# A nanobody against an archaeal DUF4258 protein

The target is a DUF4258 domain-containing protein from a Candidatus Woesearchaeota archaeon; the sequence may be just one domain of it. Its site combines strand residues with a neighbouring helical stretch.

Target sequence: MKFSNIIIEDKIKEKILTKHRVEAEEIKRVLLSNPLVLRAKYERYMAIGKDEIYLTIIFESKKDITSIITAYHSSEAQIKLYKKKKF

Starting nanobody (VHH): QVQLQESGGGLVQPGGSLRLSCAASGLTDDPYAMGWFRQAPGKEREFVAMINIIFNSTDYADSVKGRFTISRDNGKNTVYLQMDSLKPEDTAVYYCAASSDVEVTDYRPSTIKSWGQGTQVTVSS

Backbone model:
């Protein structure tokens, strides 16, 4: 999945930075790193990927626009899944 | 295939509580979802609760919402079902269930490939 139109609203940026210590540029770099993408419930998606660290990113995709809902450091189970599927 | 070991069943009075445990072990794959189904005499096996550790989500059957709580032990493949406010209609054999297919999110008996042997829960005055 390619990510060319990534939108992170300012309130969401502040929440992610404050609560999870993840910067918007880290989210964008991980999305551009060819992450593992899973389809979740209610038309949401989960991306698991690594640029410098492993991040899990929850997003919606509509009309080629990627809207970030949240992001956080990946759990051990998510990292294991990424490694199984990508390597 | 993962091996599942249930514990915690028993006899309890209506309004009482029980806590079920299920430990998963296996040499090849850790499960991505674990939970509980139950089967009362003369009925089909039905979904009770499931936790997915990849999506960090929980699902409950409507009949147990607000009374049952599923949780997991961080770092181990063990899940718990806390059953409060038990009713006679909760009487059943409770089966631990596990799925290693991350793409399966519709938890039906036909989509579950790993089952425990079951533990009896009896709610009777």
């Amino acid at each position: 999945m390619k990510f060319s139109n990534i939108i992170i609203e300012d309130k969401i940026k502040e929440k992610i930075l404050t609560k999870h210590r993840v910067e918007a540029e880290e989210i964008k770099r991980v999305l551009l790193s060819n992450p593992l993408v899973l389809r979740a419930k209610y038309e949401r998606y989960m991306a698991i990927g690594k640029d410098e660290i492993y991040l899990t990113i929850i997003f919606e995709s509509k009309k080629d626009i990627t809207s970030i809902i949240t992001a956080y450091h990946s759990s051990e189970a998510q990292i294991k899944l990424y490694k199984k599927k990508k390597f | 295939q993962v091996q599942l070991q249930e514990s915690g069943g028993g006899l309890v009075q209506p309004g009482g509580s029980l806590r079920l445990s299920c430990a998963a072990s296996g040499l090849t794959d850790d499960p991505y979802a674990m939970g509980w189904f139950r089967q009362a005499p003369g009925k089909e096996r039905e979904f009770v609760a499931m936790i997915n550790i990849i999506f960090n989500s929980t699902d409950y059957a409507d009949s147990v919402k607000g009374r049952f709580t599923i949780s997991r032990d961080n770092g181990k493949n063990t899940v718990y079902l806390q059953m409060d406010s038990l009713k006679p209609e909760d009487t059943a054999v409770y089966y631990c269930a596990a799925s290693s297919d991350v793409e399966v999110t519709d938890y039906r008996p036909s989509t579950i490939k790993s089952w425990g042997q079951g533990t009896q829960v009896t709610v009777s005055s």

Numbering runs sequentially along each chain and follows no antibody scheme. All structures and binding outcomes here are predicted from modelled interfaces, not measured. Each round alters the template, the best design so far, and is compared with it. Substitutions are always in the nanobody.

## CDR2 across the site

Round 1. Ile54 in CDR2 lies against the target's helical Ala77, Gln78 and Leu81 and makes a backbone hydrogen bond to Gln78. What happens with tyrosine in its place?

Prediction: The variant underperforms badly in silico, and no reliable complex emerges. The long phenolic side chain is probably too bulky for this spot.

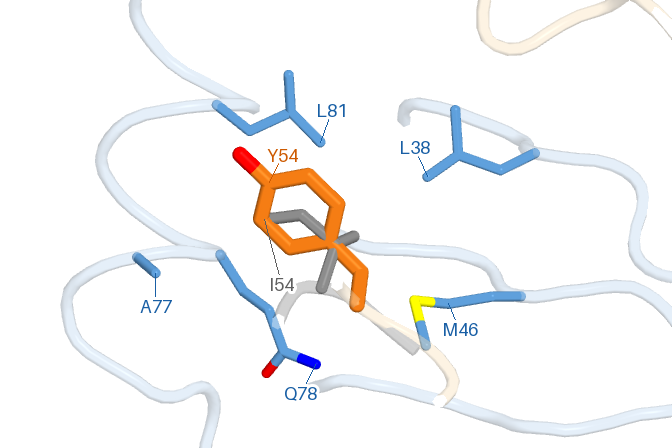
Tyrosine in place of Ile54 near Ala77, Gln78 and Leu81, with the old side chain gray, the new one orange and the target's residues blue. These views use one predicted model apiece and draw its polar contacts as dashes; the discussion ignores those that don't recur across predictions.

Round 2. Phe55, next along CDR2, covers the target's strand residues Leu38, Ala40 and Met46. How does asparagine fare in its place?

Prediction: It is predicted to bind far worse, with no dependable placement. A short polar amide likely makes a poor cover for three nonpolar side chains.

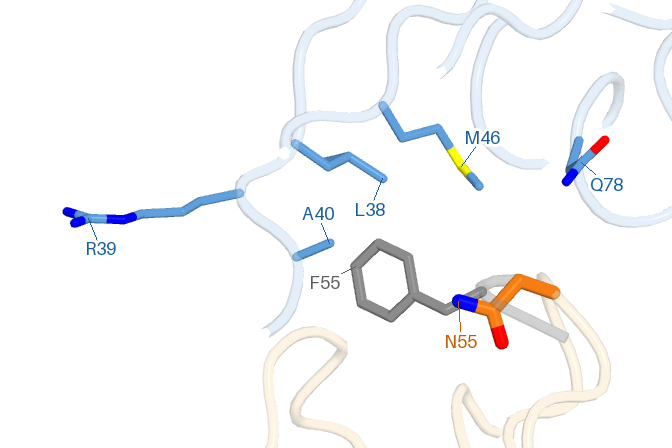
Asparagine in place of Phe55, overlaid on the template's pose, near Leu38, Ala40 and Met46.

Round 3. What follows from leucine in place of Ile54, on the target's helix, together with aspartate in place of Phe55, on its strands?

Prediction: The pair comes out far behind in the prediction, and its docking is uncertain. Burying a charge on the nonpolar patch is plausibly costly, but leucine may contribute too.

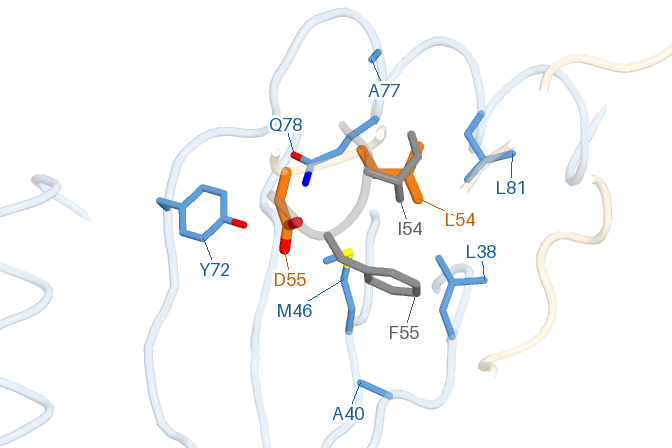
Leucine at 54 and aspartate at 55, with Leu38, Ala40, Met46, Gln78 and Leu81.

## CDR1 and CDR2 along the helix

Round 4. Tyr32 in CDR1 rests on the target's Leu81. What does histidine do in its place?

Prediction: The modelled interaction gets weaker. His32 only grazes Leu81, suggesting that the smaller, more polar ring covers the leucine less well.

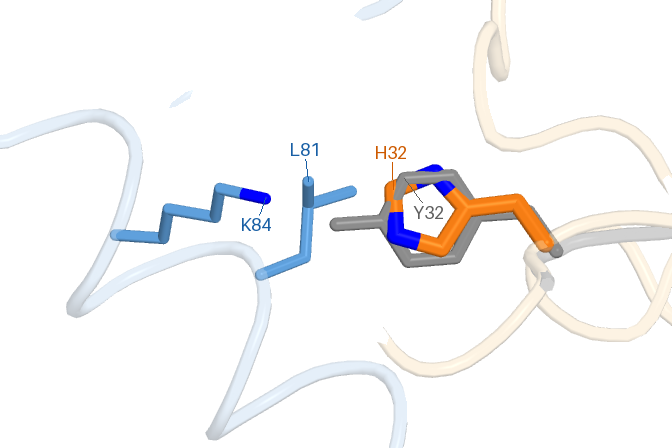
Histidine in place of Tyr32, with Leu81 and Lys84.

Round 5. Asp29 in CDR1 forms a salt bridge with the target's Lys84. What if glycine replaces it while serine replaces the helix-facing Ile54?

Prediction: This design is predicted to bind much worse and finds no convincing position. It gives up both a charge and a nonpolar side chain, and either loss could be responsible.

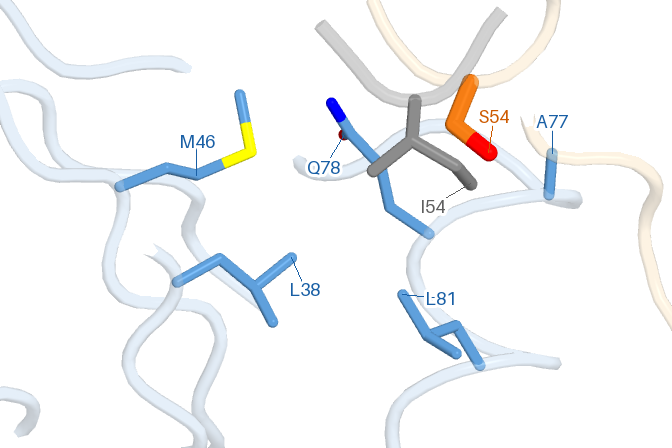
Serine in place of Ile54, overlaid on the template's pose, near Ala77, Gln78 and Leu81.

Round 6. Ala33 in CDR1 has no persistent contact with the target. What comes of isoleucine in its place, plus valine in place of Ile54 against the helix?

Prediction: The design roughly ties in silico, so the template stays. Ile33 makes no lasting contact, while Val54 keeps Leu81 and the backbone bond to Gln78 but loses the packing against Ala77 and Gln78. The nanobody's Asp30 now meets the target's Lys80, and its Glu103 hydrogen-bonds to the backbone of Arg39. These gains may offset the shorter side chain.

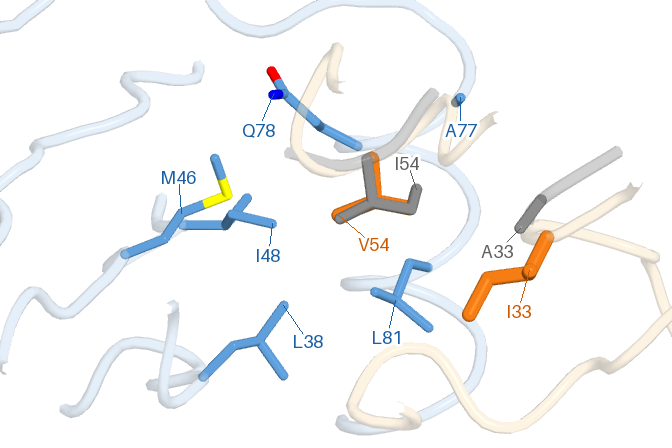
Valine at 54 and isoleucine at 33, with Ala77, Gln78 and Leu81.

Round 7. Tyr32 and Ile54 both touch the target's Leu81. How does the design fare with phenylalanine at 32 and threonine at 54?

Prediction: It falls far behind in the prediction, without a trustworthy complex. Threonine resembles valine in shape but brings a hydroxyl to a largely nonpolar contact. That may be the cause, though losing tyrosine's hydroxyl could also matter.

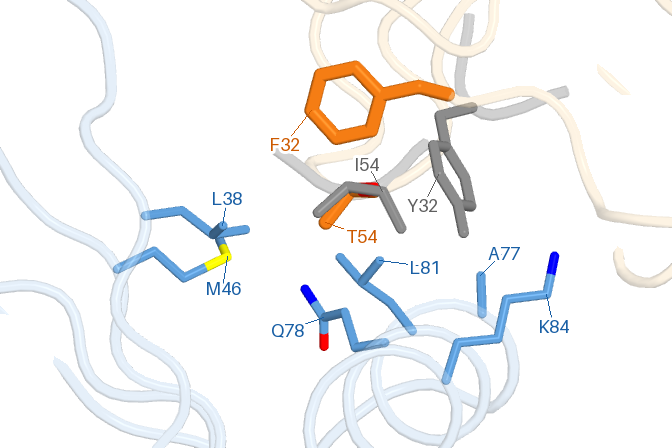
Phenylalanine at 32 and threonine at 54, overlaid on the template's pose, with Gln78, Leu81 and Lys84.

## The strand face

Round 8. Asp30 in CDR1 brushes the target's Lys80, and Phe55 sits over Leu38, Ala40 and Met46. What about glutamate in place of Asp30 and lysine in place of Phe55?

Prediction: The modelled interaction gets far weaker, and the binding mode is unresolved. Lysine's charge probably suits neither the nonpolar patch nor the target's nearby Arg39 and Lys41, although glutamate's share is unknown.

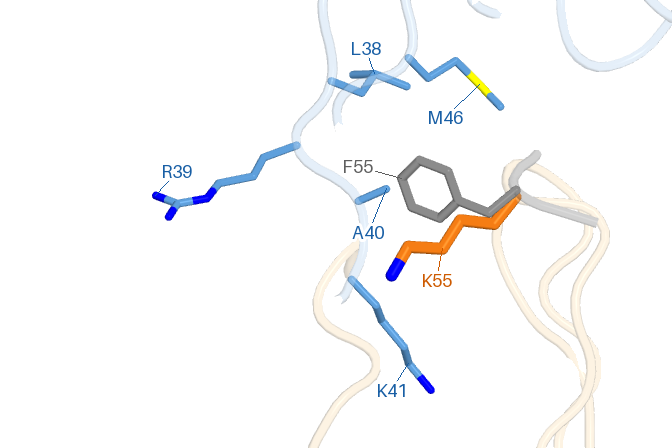
Lysine in place of Phe55, overlaid on the template's pose, near Leu38, Arg39, Ala40, Lys41 and Met46.

Round 9. Pro31 in CDR1 makes no sustained target contact. What results from isoleucine in its place, with methionine in place of Phe55 on the strands?

Prediction: The pair outperforms the template by a wide margin in silico and becomes the new template. Met55 covers the same Leu38, Ala40 and Met46, and Ile31 has no regular contact. The nanobody's Glu103 gains a hydrogen bond to the target's Arg39 backbone, while Asp29 loses its salt bridge to Lys84. Flexible methionine may fit the patch more closely, or removing proline may let CDR1 settle differently; neither substitution can be credited alone.

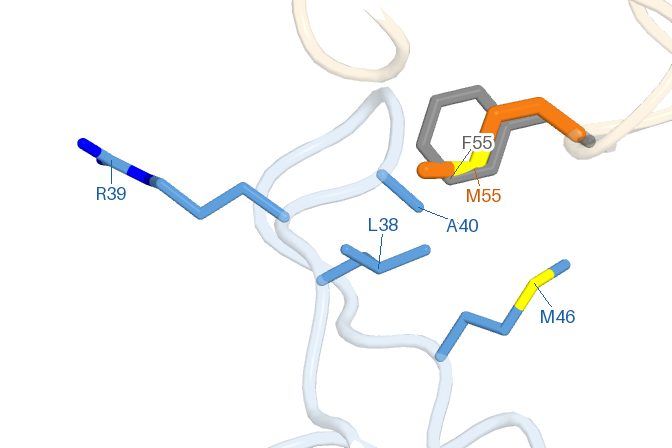
Methionine in place of Phe55, with Leu38, Arg39, Ala40 and Met46.

## Around the target's Leu38 and Leu81

Round 10. In the template, now carrying Ile31 and Met55, Ile54 keeps its helix contacts and Val102 in CDR3 leans on the target's Leu38. What happens with tyrosine at 54 and lysine at 102?

Prediction: The variant is predicted to bind far worse and cannot be placed with confidence. Tyrosine alone was enough for a large loss in round 1, so this says little about lysine.

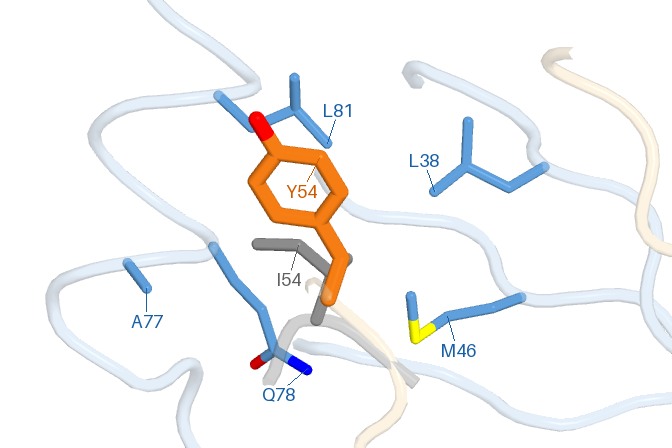
Tyrosine in place of Ile54, with Leu38, Ala77, Gln78 and Leu81.

Round 11. What does leucine alone do in place of Ile54, against the target's Ala77, Gln78 and Leu81?

Prediction: The modelled interaction becomes much weaker. Yet Leu54 keeps all three partners and the backbone bond, and the nanobody's Thr105 gains contact with the target's Lys41. The contacts do not explain the loss. Branching at the beta carbon, which isoleucine and valine have and leucine lacks, may help shape the loop or its fit.

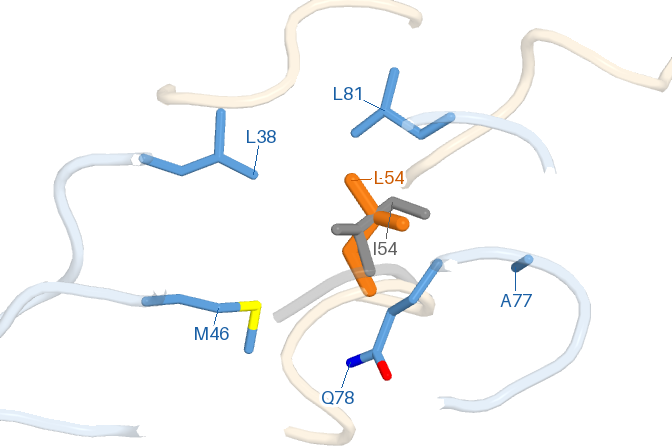
Leucine in place of Ile54, with Ala77, Gln78 and Leu81.

Round 12. Tyr32 still lies on the target's Leu81. How does threonine do in its place?

Prediction: It underperforms heavily in silico. Thr32 holds no lasting contact with the target, probably because it is too short to reach the leucine.

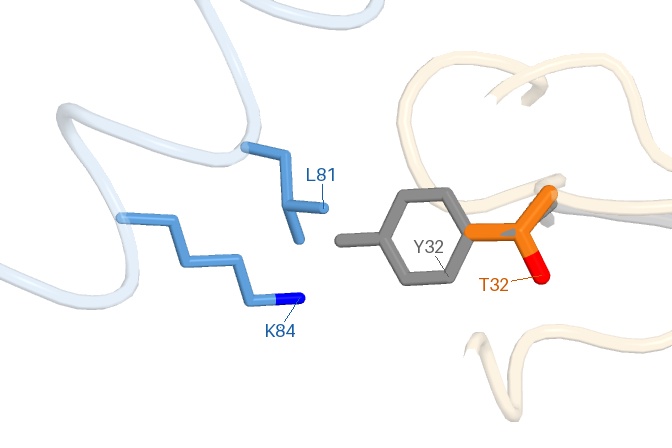
Threonine in place of Tyr32, with Leu81 and Lys84.

Round 13. Val104 in CDR3 has no consistent target contact. What if isoleucine replaces it while leucine replaces Ile54 on the helix?

Prediction: The design lands far behind in the prediction. Leu54 again preserves the helix contacts, and Ile104 adds none. Given round 11, leucine is the likely cause.

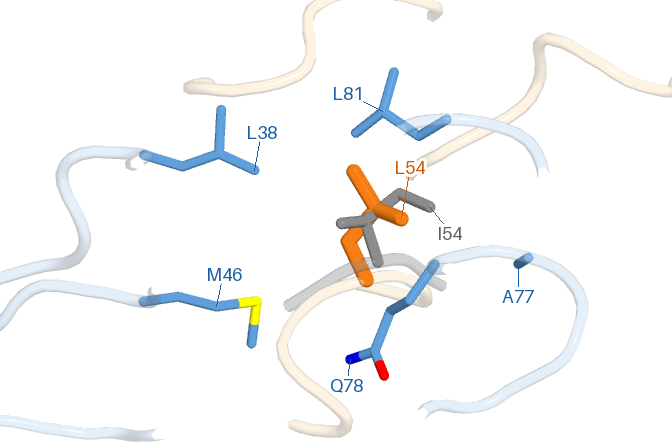
Leucine in place of Ile54, with Leu38, Met46, Ala77, Gln78 and Leu81.

Round 14. What is the effect of glutamate in place of Tyr32, which contacts the target's Leu81 near Lys84?

Prediction: Predicted binding is much worse, with no credible arrangement of the two proteins. A carboxylate apparently cannot replace a broad ring over leucine, even with a lysine nearby.

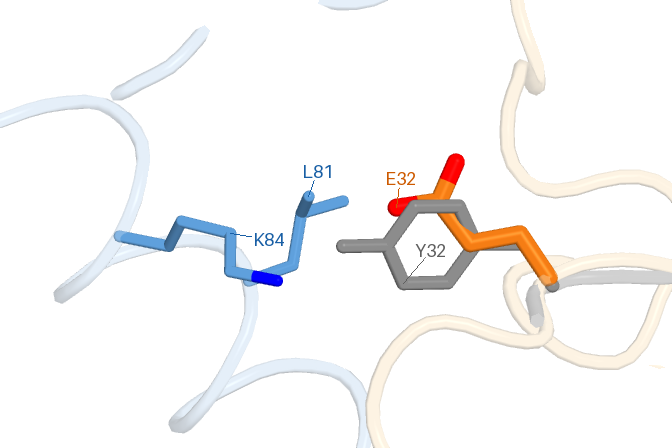
Glutamate in place of Tyr32, overlaid on the template's pose, with Leu81 and Lys84.

## The polar contacts

Round 15. Asp30 in this template lightly touches the target's Lys84. What does asparagine do in its place?

Prediction: The modelled interaction is about unchanged, and Asp30 is kept. Asn30 hydrogen-bonds to Lys84, which may make up for the missing charge.

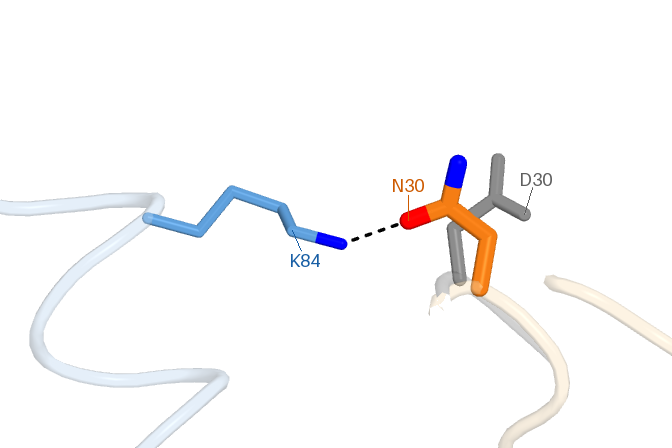
Asparagine in place of Asp30, with Lys84.

Round 16. Asn56 in CDR2 only skims the target's Tyr72 and Gln78. How does glutamate fare in its place?

Prediction: It comes out ahead in the prediction and joins the template. Glu56 forms a hydrogen bond with Tyr72, likely because the longer side chain brings a good acceptor within reach of the tyrosine's hydroxyl.

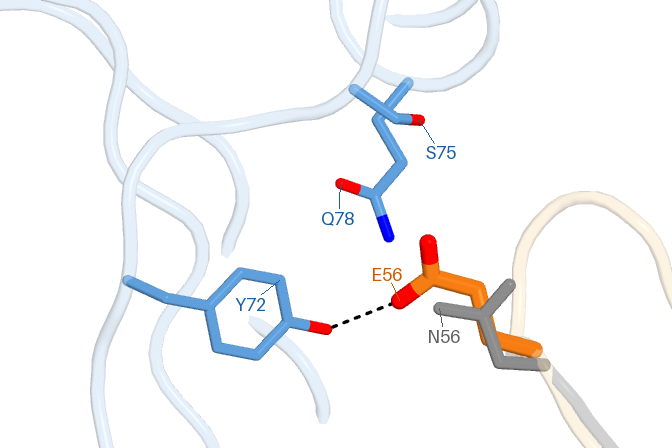
Glutamate in place of Asn56, with Tyr72, Ser75 and Gln78.

Round 17. Thr58 in CDR2 makes a backbone hydrogen bond to the target's Lys41. Glu103 in CDR3 lies along Leu38 and Arg39 and bonds to the Arg39 backbone. What follows from serine in place of Thr58 and arginine in place of Glu103?

Prediction: The pair is predicted to bind worse, and the template stands. Neither new residue maintains contact with the target. Arginine may be repelled by Arg39, and serine may hold the backbone less firmly, but their effects cannot be separated.

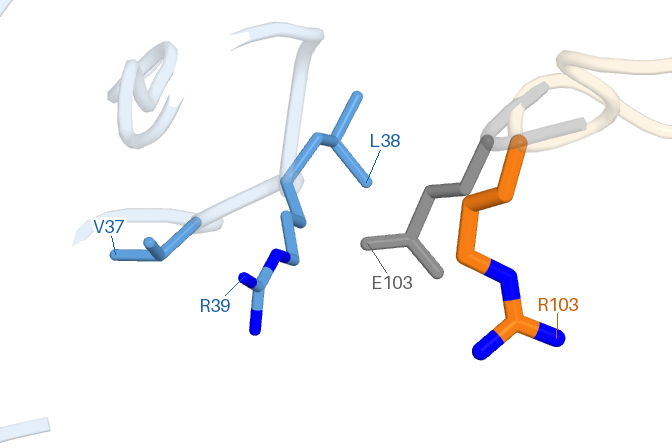
Arginine in place of Glu103, with Val37, Leu38 and Arg39.

## The whole interface

The best design carries isoleucine in place of Pro31, methionine in place of Phe55 and glutamate in place of Asn56. It is predicted to bind far better than the starting nanobody, with a confidently modelled interface.

Final sequence: QVQLQESGGGLVQPGGSLRLSCAASGLTDDIYAMGWFRQAPGKEREFVAMINIIMESTDYADSVKGRFTISRDNGKNTVYLQMDSLKPEDTAVYYCAASSDVEVTDYRPSTIKSWGQGTQVTVSS

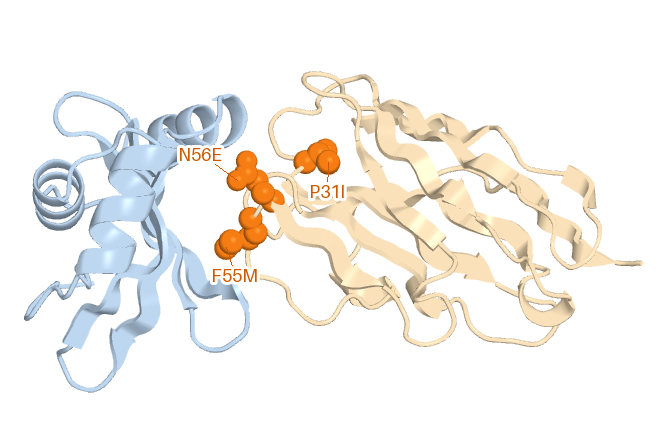
The final complex, with the target pale blue, the nanobody pale orange and the side chains that differ from the start as orange spheres.

The predictions favor a closely fitted nonpolar centre. Position 54 needs a nonpolar, beta-branched side chain against the target's Ala77, Gln78 and Leu81: isoleucine, or possibly valine, which was tried only alongside Ile33. Position 55 needs a sizeable nonpolar group over Leu38, Ala40 and Met46, with methionine plus Ile31 the best combination tried. Position 32 does best with tyrosine on Leu81, which the nanobody's Val102 also touches.

Around that centre, the models favor acidic partners. The nanobody's Glu56 bonds to the target's Tyr72, and Glu103 to the Arg39 backbone. Asp29, Asp30 and Asp59 form salt bridges with Lys80, Lys84 and Lys41 respectively, though position 30 also tolerated asparagine. Thr58 adds a backbone bond to Lys41.

The predictions argue against tyrosine or leucine at 54, asparagine at 55, and histidine, threonine or glutamate at 32. On the less certain evidence of paired substitutions, they also discourage small polar residues at 54, charges at 55, and serine at 58 combined with arginine at 103.